# Substitutions in an antibody Fv directed at an IPT/TIG domain

The target is an IPT/TIG domain-containing protein from Euteleostomi.

Target sequence: MATPCIKAISPSEGWTTGGATVIIIGDNFFDGLQVIFGTMLVWSELITPHAIRVQTPPRHIPGVVEVTLSYKSKQFCKGTPGRFIYTVKVQAQLF

Starting heavy and light chains, each numbered sequentially: VH: EVQLVQSGAEVKKPGSSVKVSCKASGYTYRFPIIHWVRQAPGQSLEWIGYIILKNGDADYNQKFKNRATLTVDNPTNTAYMELSSLRSEDTAFYYCVNLSPDFSYWGQGTLVTVSS VL: DIQLTQSPSTLSASVGDRVTITCRASESLDVFGTQYLTWFQQKPGKAPKLLMYAASYLESGVPSRFSGSGSGTEFTLTISSLQPDDFATYYCQQLRGLRASFGQGTKVEVK

The predicted pose of the binder on its target:
């Protein structure tokens, strides 16, 4: 059995307020495989063995998080995790 | 907002088991990962383990691995912690907690008293 | 697993004192510049209250006399001018992955 792995995440950044749709691209995905953003389990939907759709959770800390996969308490992709960048939304100021 | 509501206090005899419930509500965009933490009166916080509410995947502090069992009931969004072969030193407040690097939501705690 | 060691275990102080509590981790808590270290405040008979997260971010509603610093394996919590409400036990906690650990606690008590 081949190990699930993440190759890409698109988009790879979003707001700290969360709620964005993101596609996890990779190999050997299966039903029941779970997506972890930092330490947060997220809503996810298996599209194909190569694609998982998620909704990003809100997060108070801006910056990079690891995106990993989990099943039966086993974590995958620890050596080469996906990365997602949380950015604080700044309200535009008119000049 | 996440709410965690635990079952009531328990008094148990040595050698018996206890099962504490924790009902979760109020989350969006994520599923709770419920941690269990205990604290004997006047003592430090002690991590027991976690369980993923969605599918029941659990992991344990090695100290408790042979006596603690974490389970879920998905239809009710309820996590359970069972501790077997109770001893007097298991007398403690037991908390379920939704722990995150940037927030924490604690249950109200369940006092478990083990006495002969 | 990651062990957290706090010092001191007990600290006697007076209102107005500057108080510093340290937490040492057996492994780095840094992941891409984020420090996965949390501080809790606990009073008798209450659940722990979130005080600071990511080592230095102050939780909403927490007074600005609380500050946190540190990175990697060494962290400090500072109370710049101790108030009567601050006599409590303080815990550091790590969650770099899914397996949590707590420090043994630091009790701040009246001198």
């Amino acid at each position: 059995m081949a190990t699930p792995c993440i190759k890409a995440i698109s988009p790879s950044e979003g707001w700290t307020t969360g709620g964005a749709t993101v596609i996890i691209i990779g190999d050997n995905f299966f039903d029941g495989l779970q997506v972890i953003f930092g330490t947060m389990l997220v809503w996810s939907e298996l599209i194909t063995p190569h694609a998982i759709r998620v909704q990003t959770p809100p997060r108070h800390i801006p910056g990079v998080v690891e995106v990993t996969l989990s099943y039966k308490s086993k974590q995958f992709c620890k050596g080469t995790p996906g990365r997602f960048i949380y950015t604080v939304k700044v309200q535009a100021q008119l000049f | 907002e996440v709410q965690l509501v635990q079952s009531g206090a328990e008094v148990k005899k040595p050698g018996s088991s206890v099962k504490v419930s924790c009902k979760a509500s109020g989350y969006t965009y994520r599923f709770p990962i419920i941690h269990w933490v205990r604290q004997a009166p006047g003592q430090s916080l002690e991590w027991i383990g976690y369980i993923i509410l969605k599918n029941g995947d659990a992991d344990y502090n090695q100290k408790f691995k042979n006596r603690a069992t974490l389970t879920v009931d998905n239809p009710t969004n309820t996590a359970y912690m069972e501790l077997s072969s109770l001893r007097s030193e298991d007398t403690a407040f037991y908390y379920c907690v939704n722990l995150s690097p940037d927030f924490s939501y604690w249950g109200q705690g369940t006092l478990v008293t083990v006495s002969s | 697993d990651i062990q957290l060691t706090q010092s001191p275990s007990t600290l006697s102080a007076s209102v107005g004192d500057r108080v510093t509590i340290t937490c040492r981790a057996s492994e780095s808590l840094d992941v891409f510049g984020t420090q996965y270290l949390t501080w809790f405040q606990q009073k008798p008979g209450k659940a722990p209250k979130l005080l600071m997260y990511a080592a230095s971010y102050l939780e909403s509603g927490v007074p600005s006399r609380f500050s946190g610093s540190g990175s990697g394996t060494e962290f400090t919590l500072t109370i710049s001018s101790l108030q009567p409400d601050d006599f409590a036990t303080y815990y550091c906690q790590q969650l770099r992955g899914l397996r949590a650990s707590f420090g043994q606690g630091t009790k701040v008590e009246v001198k």

All structures and binding effects here are computed, and none is measured.

## Trial 1: heavy R30F + F31V

Both substitutions lie in CDR-H1. Heavy R30 only grazes target M40, L41, P57 and P58, while heavy F31 rests against target L41 and W43. The R30F + F31V variant is predicted to engage the target about as strongly as the starting design, which is kept.

Heavy F30 now meets target M40, and its backbone hydrogen-bonds to target W43. Heavy V31 keeps both hydrophobic partners and adds a backbone-to-backbone hydrogen bond with target L41. This patch seems to accept different nonpolar arrangements without rewarding the extra contacts.

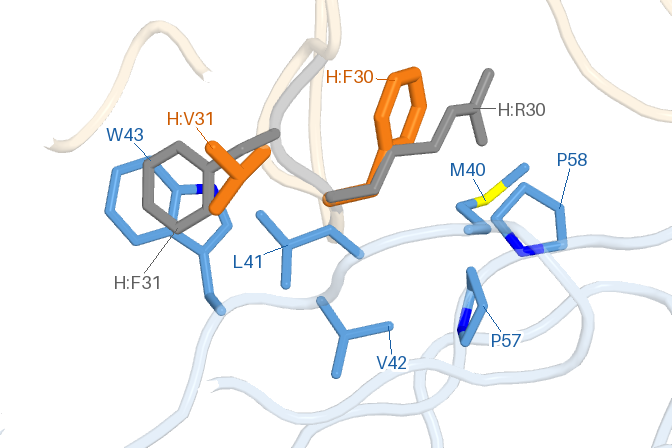
Heavy R30F + F31V near target M40, L41 and W43, with old side chains gray, new ones orange and target residues blue. Only one of the repeated predictions is pictured each time, with dashes for its possible hydrogen bonds; the text follows the consensus of the predictions, so the two can differ.

## Trial 2: heavy D102N

Heavy D102, in CDR-H3, lies against target H60 and I61 and hydrogen-bonds to H60 through both its backbone and its side chain. If the binder undergoes D102N, the complex is predicted to form far less readily, so the aspartate stays.

The variant cannot be placed reliably on the target. Asparagine has nearly the same shape but is neutral and swaps an acceptor oxygen for a donor group, which suggests that the carboxylate itself matters.

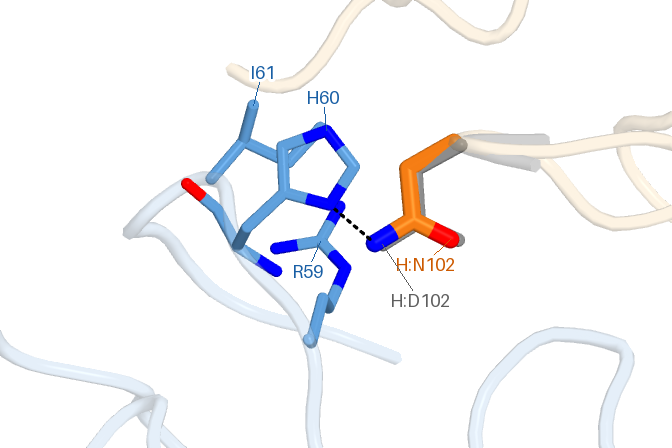
Heavy D102N with target R59, H60 and I61.

## Trial 3: light Y57G

Light Y57, in CDR-L2, just brushes target P62. With Y57G, predicted binding goes down sharply, and the substitution is dropped.

No dependable binding arrangement emerges, and so faint a contact does not explain the loss. Glycine removes the ring and loosens the backbone, so it may unsettle the loop.

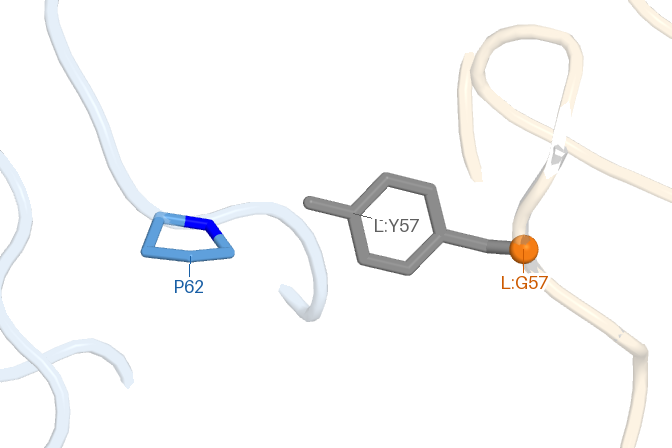
Light Y57G beside target P62.

## Trial 4: heavy P101E + light Y36R

Heavy P101, in CDR-H3, sits against target T39, and light Y36, in CDR-L1, hydrogen-bonds to target R59. The two substitutions leave the Fv a much stronger binder in prediction, and both are carried forward.

Heavy E101 forms a salt bridge with target R59, and its backbone hydrogen-bonds to target T39. Light R36 touches T39 and forms a salt bridge with target E66. Nearby, heavy S100 and D102 gain hydrogen bonds to target T39 and H60, respectively, while light Y53 and A54 lose target I61. Giving two target charges opposite partners probably drives the gain, though this trial cannot divide the credit.

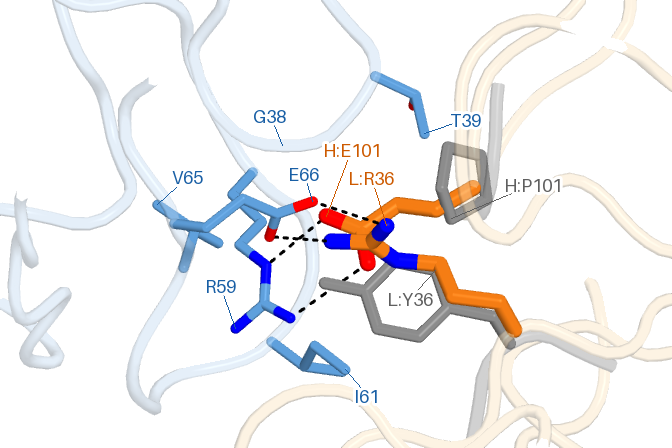
Heavy P101E + light Y36R among target T39, R59 and E66.

## Trial 5: heavy F31V + light F32Y

Heavy F31 contacts target L41 and W43. Light F32, in CDR-L1, covers target V64, V65, E66, P81 and R83. Under F31V + F32Y, the modelled interface becomes neither appreciably stronger nor weaker, and the best design so far is unchanged.

Heavy V31 again hydrogen-bonds to the backbone of target L41 but loses W43. Light Y32 gives up target P81 and gains a hydrogen bond to R83. Each substitution may be neutral, or their effects may cancel.

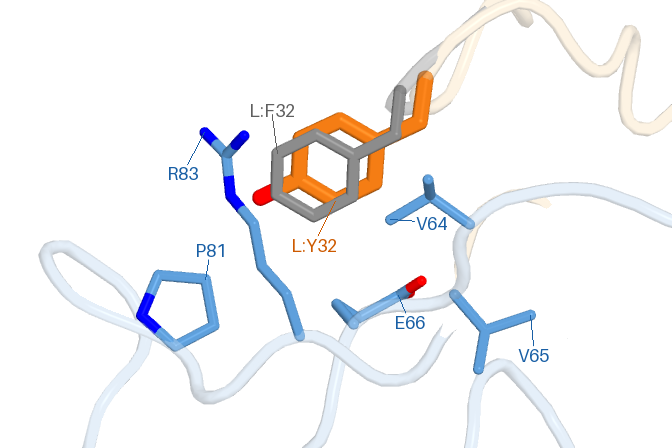
Light F32Y against target V64, V65, E66, P81 and R83.

## Trial 6: light T34Q + R36K

In CDR-L1, light T34 hydrogen-bonds to target R59, while light R36 touches target T39 and pairs with E66. The T34Q + R36K variant is predicted to engage the target far less strongly than the best design so far, and it is set aside.

Light Q34 keeps the bond to target R59 and also reaches P62 and G63. Light K36 loses the salt bridge yet still holds a positive charge near target R59. Uncompensated repulsion is a plausible cause, although the glutamine may contribute.

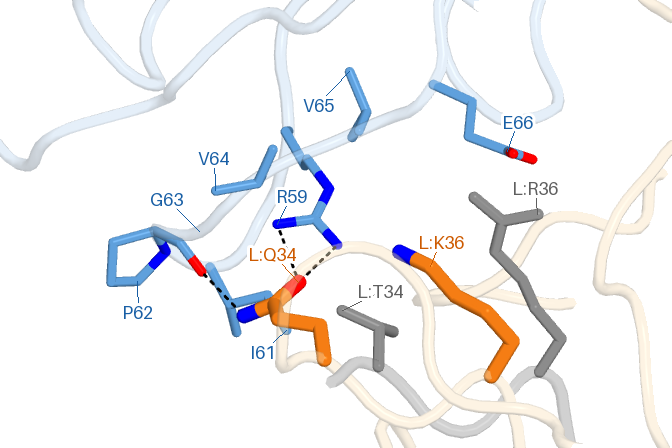
Light T34Q + R36K near target R59, P62, G63 and E66.

## Trial 7: heavy E101L + light L98T

Heavy E101 bonds to target T39 and R59, and light L98, in CDR-L3, leans on T39. With both substitutions, the complex is expected to form far less readily, so neither is kept.

The model finds no trustworthy placement. Leucine cannot pair with target R59, and threonine offers less nonpolar surface to T39. Either could be responsible.

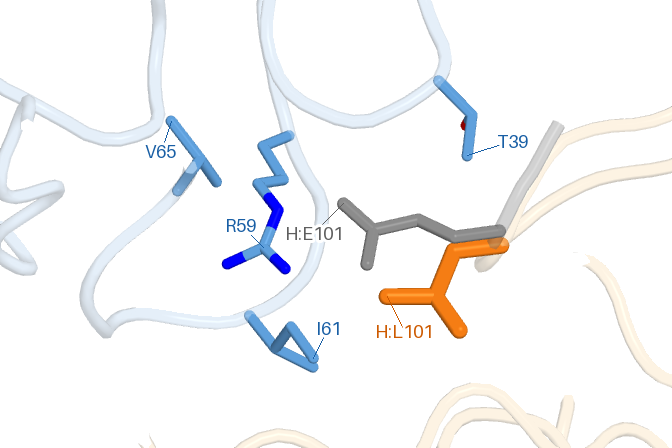
Heavy E101L with target T39, R59, I61 and V65.

## Trial 8: heavy A58Q + E101T

Heavy A58, in CDR-H2, hydrogen-bonds through its backbone to target S73. Heavy E101 does likewise with target T39, besides pairing with R59. Predicted binding goes down steeply with A58Q + E101T, and the pair is discarded.

Both backbone bonds survive, but the salt bridge disappears, as does a hydrogen bond from heavy D102 to target H60. Together with trial 7, this points to the charge at heavy 101, although neither trial changes that position alone.

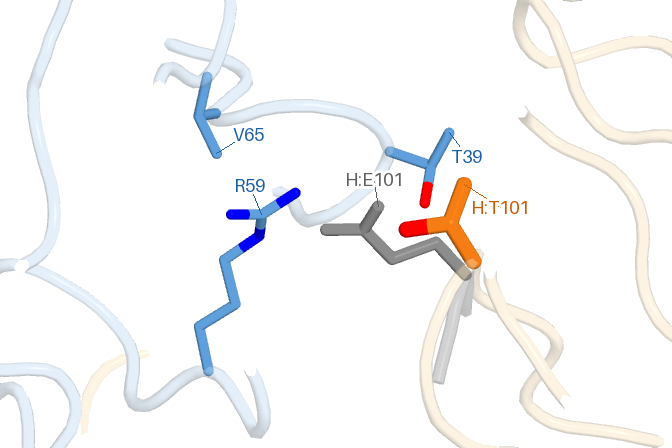
Heavy E101T with target T39, R59 and V65.

## Trial 9: heavy I33L + light F32Y

Heavy I33, in CDR-H1, touches target L41, and light F32 spans target V64, V65, E66, P81 and R83. I33L + F32Y leaves the Fv a stronger predicted binder, and this becomes the best design so far.

Heavy L33 makes no lasting target contact, but heavy I52 now meets target L41. Light Y32 keeps all the phenylalanine's partners except target P81. These contacts do not clearly explain the gain. F32Y also appears in the neutral trial 5, but with a different companion, so neither substitution can be singled out.

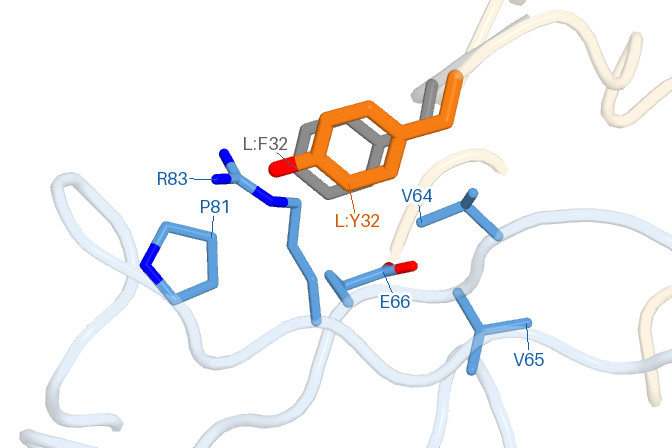
Light F32Y beside target V64, V65, E66, P81 and R83.

## Trial 10: heavy Y29W + D57T

Heavy Y29, in CDR-H1, skims target W43 and Q55. Heavy D57, in CDR-H2, lies against target K72 and hydrogen-bonds to its backbone. Under Y29W + D57T, the interface is predicted to become much weaker, and both are rejected.

Heavy W29 finds only glancing contacts with target L41, W43 and P57. Heavy T57 still touches target K72 but loses the hydrogen bond. The bulkier ring, the loss of an acid near lysine, or both may be costly.

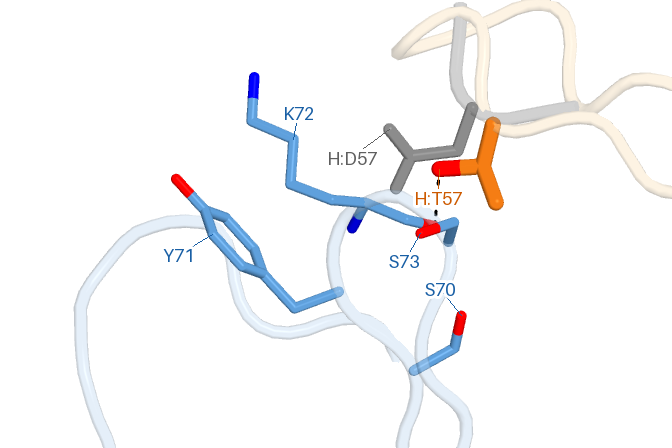
Heavy D57T near target Y71, K72 and S73.

## Trial 11: light R36Y

This substitution restores the starting residue. Light R36 touches target T39 and pairs with E66, while lying near the like-charged R59. The R36Y variant is predicted to engage the target less strongly than the best design so far, so arginine stays.

Light Y36 retains only target T39, although heavy E101 gains hydrogen bonds to that residue. This single change shows that arginine contributes in its own right, probably because its salt bridge outweighs the nearby repulsion.

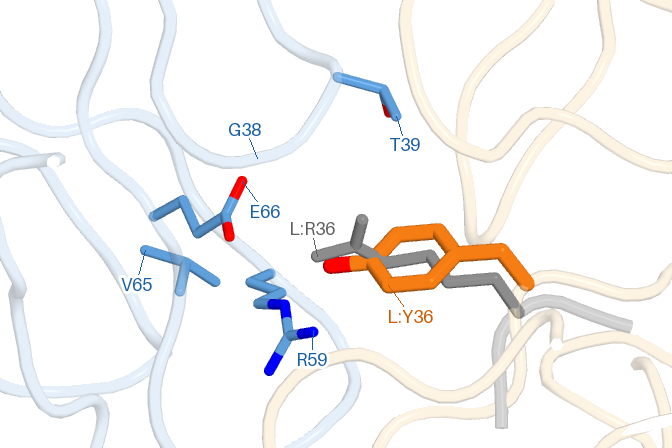
Light R36Y among target T39, R59 and E66.

## Trial 12: heavy D57T

Here the substitution at heavy D57, which touches target K72 and bonds to its backbone, is made alone. With D57T, the complex is predicted to form less readily, and the aspartate is retained.

This time heavy T57 keeps the hydrogen bond and also touches target S73, while light R36 loses target T39. Losing the negative charge near target K72 would fit both threonine variants, though no salt bridge is seen. The larger drop in trial 10 suggests that heavy Y29W adds a cost there.

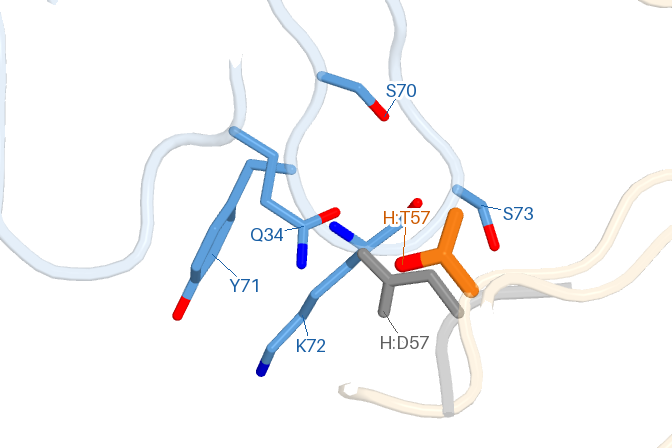
Heavy D57T beside target Q34, K72 and S73.

## Trial 13: heavy D102R

Heavy D102 now hydrogen-bonds to both the backbone and the side chain of target H60. What happens to predicted binding with D102R is that it falls a long way, so the substitution is abandoned.

As with asparagine, no convincing complex results. Arginine is long and positive, and its side chain cannot accept the aspartate's hydrogen bonds. Nearby target R59 may also repel it.

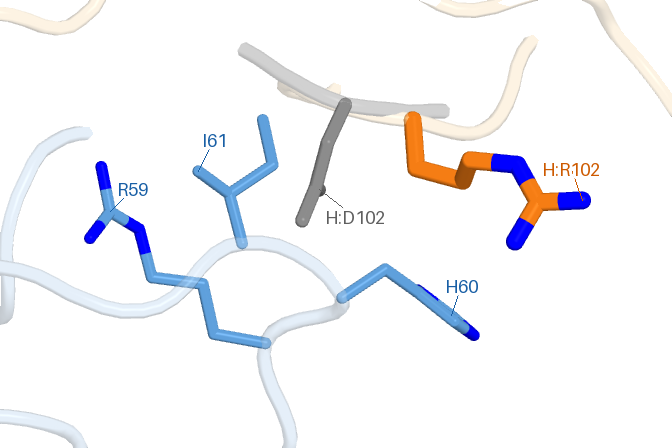
Heavy D102R near target R59, H60 and I61.

## Trial 14: heavy D102E

This substitution lengthens the acid that bonds to target H60 by one methylene. D102E leaves the Fv a weaker binder in the model, and heavy D102 remains.

Heavy E102 keeps its side-chain hydrogen bonds to target H60 and touches R59, but the bond from its own backbone is lost. Heavy S100, heavy F103 and light Y53 also lose contacts. The penalty is milder than with asparagine or arginine, suggesting that charge matters most and length refines the fit.

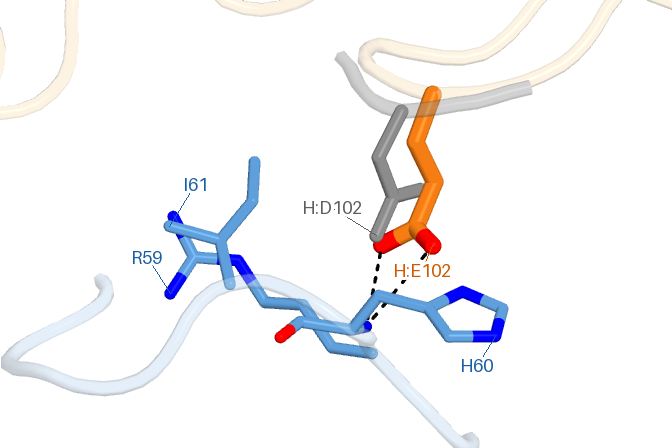
Heavy D102E alongside target R59, H60 and I61.

## Trial 15: light Y32R

Light Y32 lies across target V64, V65, E66 and R83. Under Y32R, the computed interface becomes weaker, and the tyrosine is kept.

Light R32 forms a salt bridge with target E66 and hydrogen-bonds to the G38 backbone, but leaves the valines and R83. The binder shifts, and heavy D57 and A58 lose target K72 and S73. The ring probably helps set the binder's orientation, which a new salt bridge does not make up for.

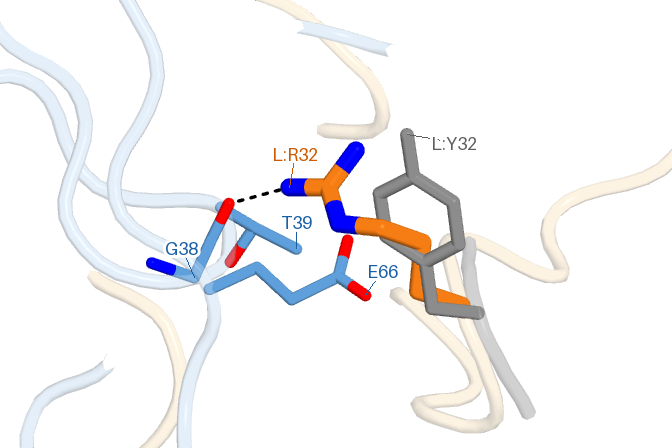
Light Y32R near target G38, T39 and E66, with the old binder laid onto the new pose.

## Trial 16: heavy P32L

Heavy P32, in CDR-H1, has no persistent contact with the target. The P32L variant is predicted to engage the target more strongly than the best design so far, and it is carried forward.

Heavy L32 only grazes target L41, and heavy S100 loses its hydrogen bond to target T39, so contacts do not account for the gain. Removing proline's backbone constraint may let the loop settle more favorably.

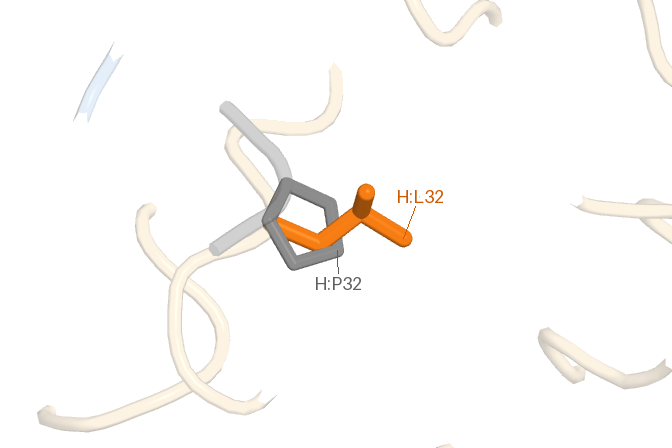
Heavy P32L, with no target residue close enough to be drawn.

## Trial 17: heavy I52N + light R96P

Heavy I52, in CDR-H2, rests on target L41, while light R96, in CDR-L3, is marginally in touch with target E66. If the binder undergoes I52N + R96P, the complex is predicted to form far less readily, and neither is adopted.

Heavy N52 still meets target L41, and light P96 makes no stable contact. Heavy L32 gains target L41, V42 and W43, while heavy F31 loses W43. A polar amide against leucine may be unfavorable, and proline may distort CDR-L3, but the effects cannot be separated.

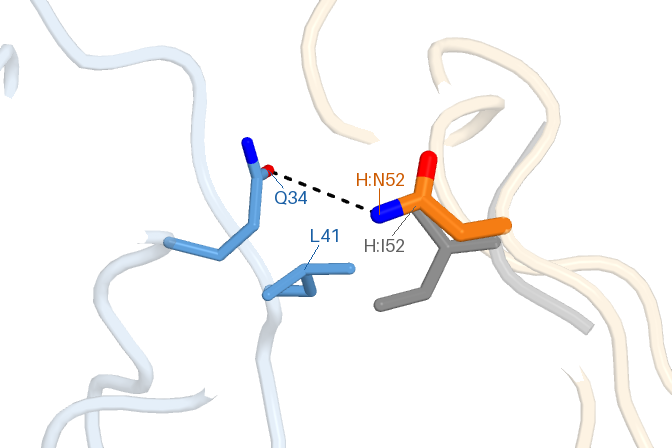
Heavy I52N beside target Q34 and L41.

## The resulting design

The best design overall comes from trial 16 and carries heavy P32L + I33L + P101E and light F32Y + Y36R. Its interface is modelled with confidence, and it is predicted to bind far better than the starting design.

Final sequences: VH: EVQLVQSGAEVKKPGSSVKVSCKASGYTYRFLLIHWVRQAPGQSLEWIGYIILKNGDADYNQKFKNRATLTVDNPTNTAYMELSSLRSEDTAFYYCVNLSEDFSYWGQGTLVTVSS VL: DIQLTQSPSTLSASVGDRVTITCRASESLDVYGTQRLTWFQQKPGKAPKLLMYAASYLESGVPSRFSGSGSGTEFTLTISSLQPDDFATYYCQQLRGLRASFGQGTKVEVK

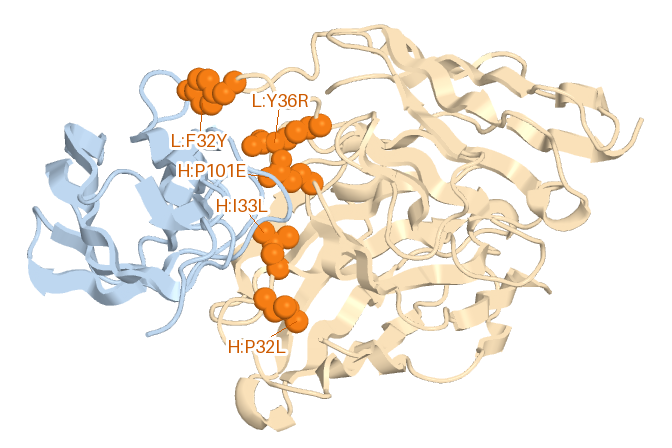
The whole final complex, with the target pale blue, the binder pale orange and side chains that differ from the start as orange spheres.

## What this target wants from a binder

The predictions favor matched charges around target T39, R59, H60 and E66. That means glutamate at heavy 101 for R59, arginine at light 36 for E66, and the short carboxylate of aspartate at heavy 102 for H60. Aspartate is also preferred at heavy 57, beside target K72.

Around these polar contacts, the predictions favor an aromatic ring at light 32, over target V64, V65, E66 and R83. They also favor nonpolar residues at heavy 31 and 52, against the patch around target L41. Leucine is preferred to proline at heavy 32, and tyrosine to glycine at light 57, for reasons the contacts leave unclear.

The changes to avoid are removing the favored charges, lengthening heavy 102 and trading the light 32 ring for arginine. Even conservative swaps can be costly in these models, and an added contact seems to help little if it disturbs those already holding the binder in place.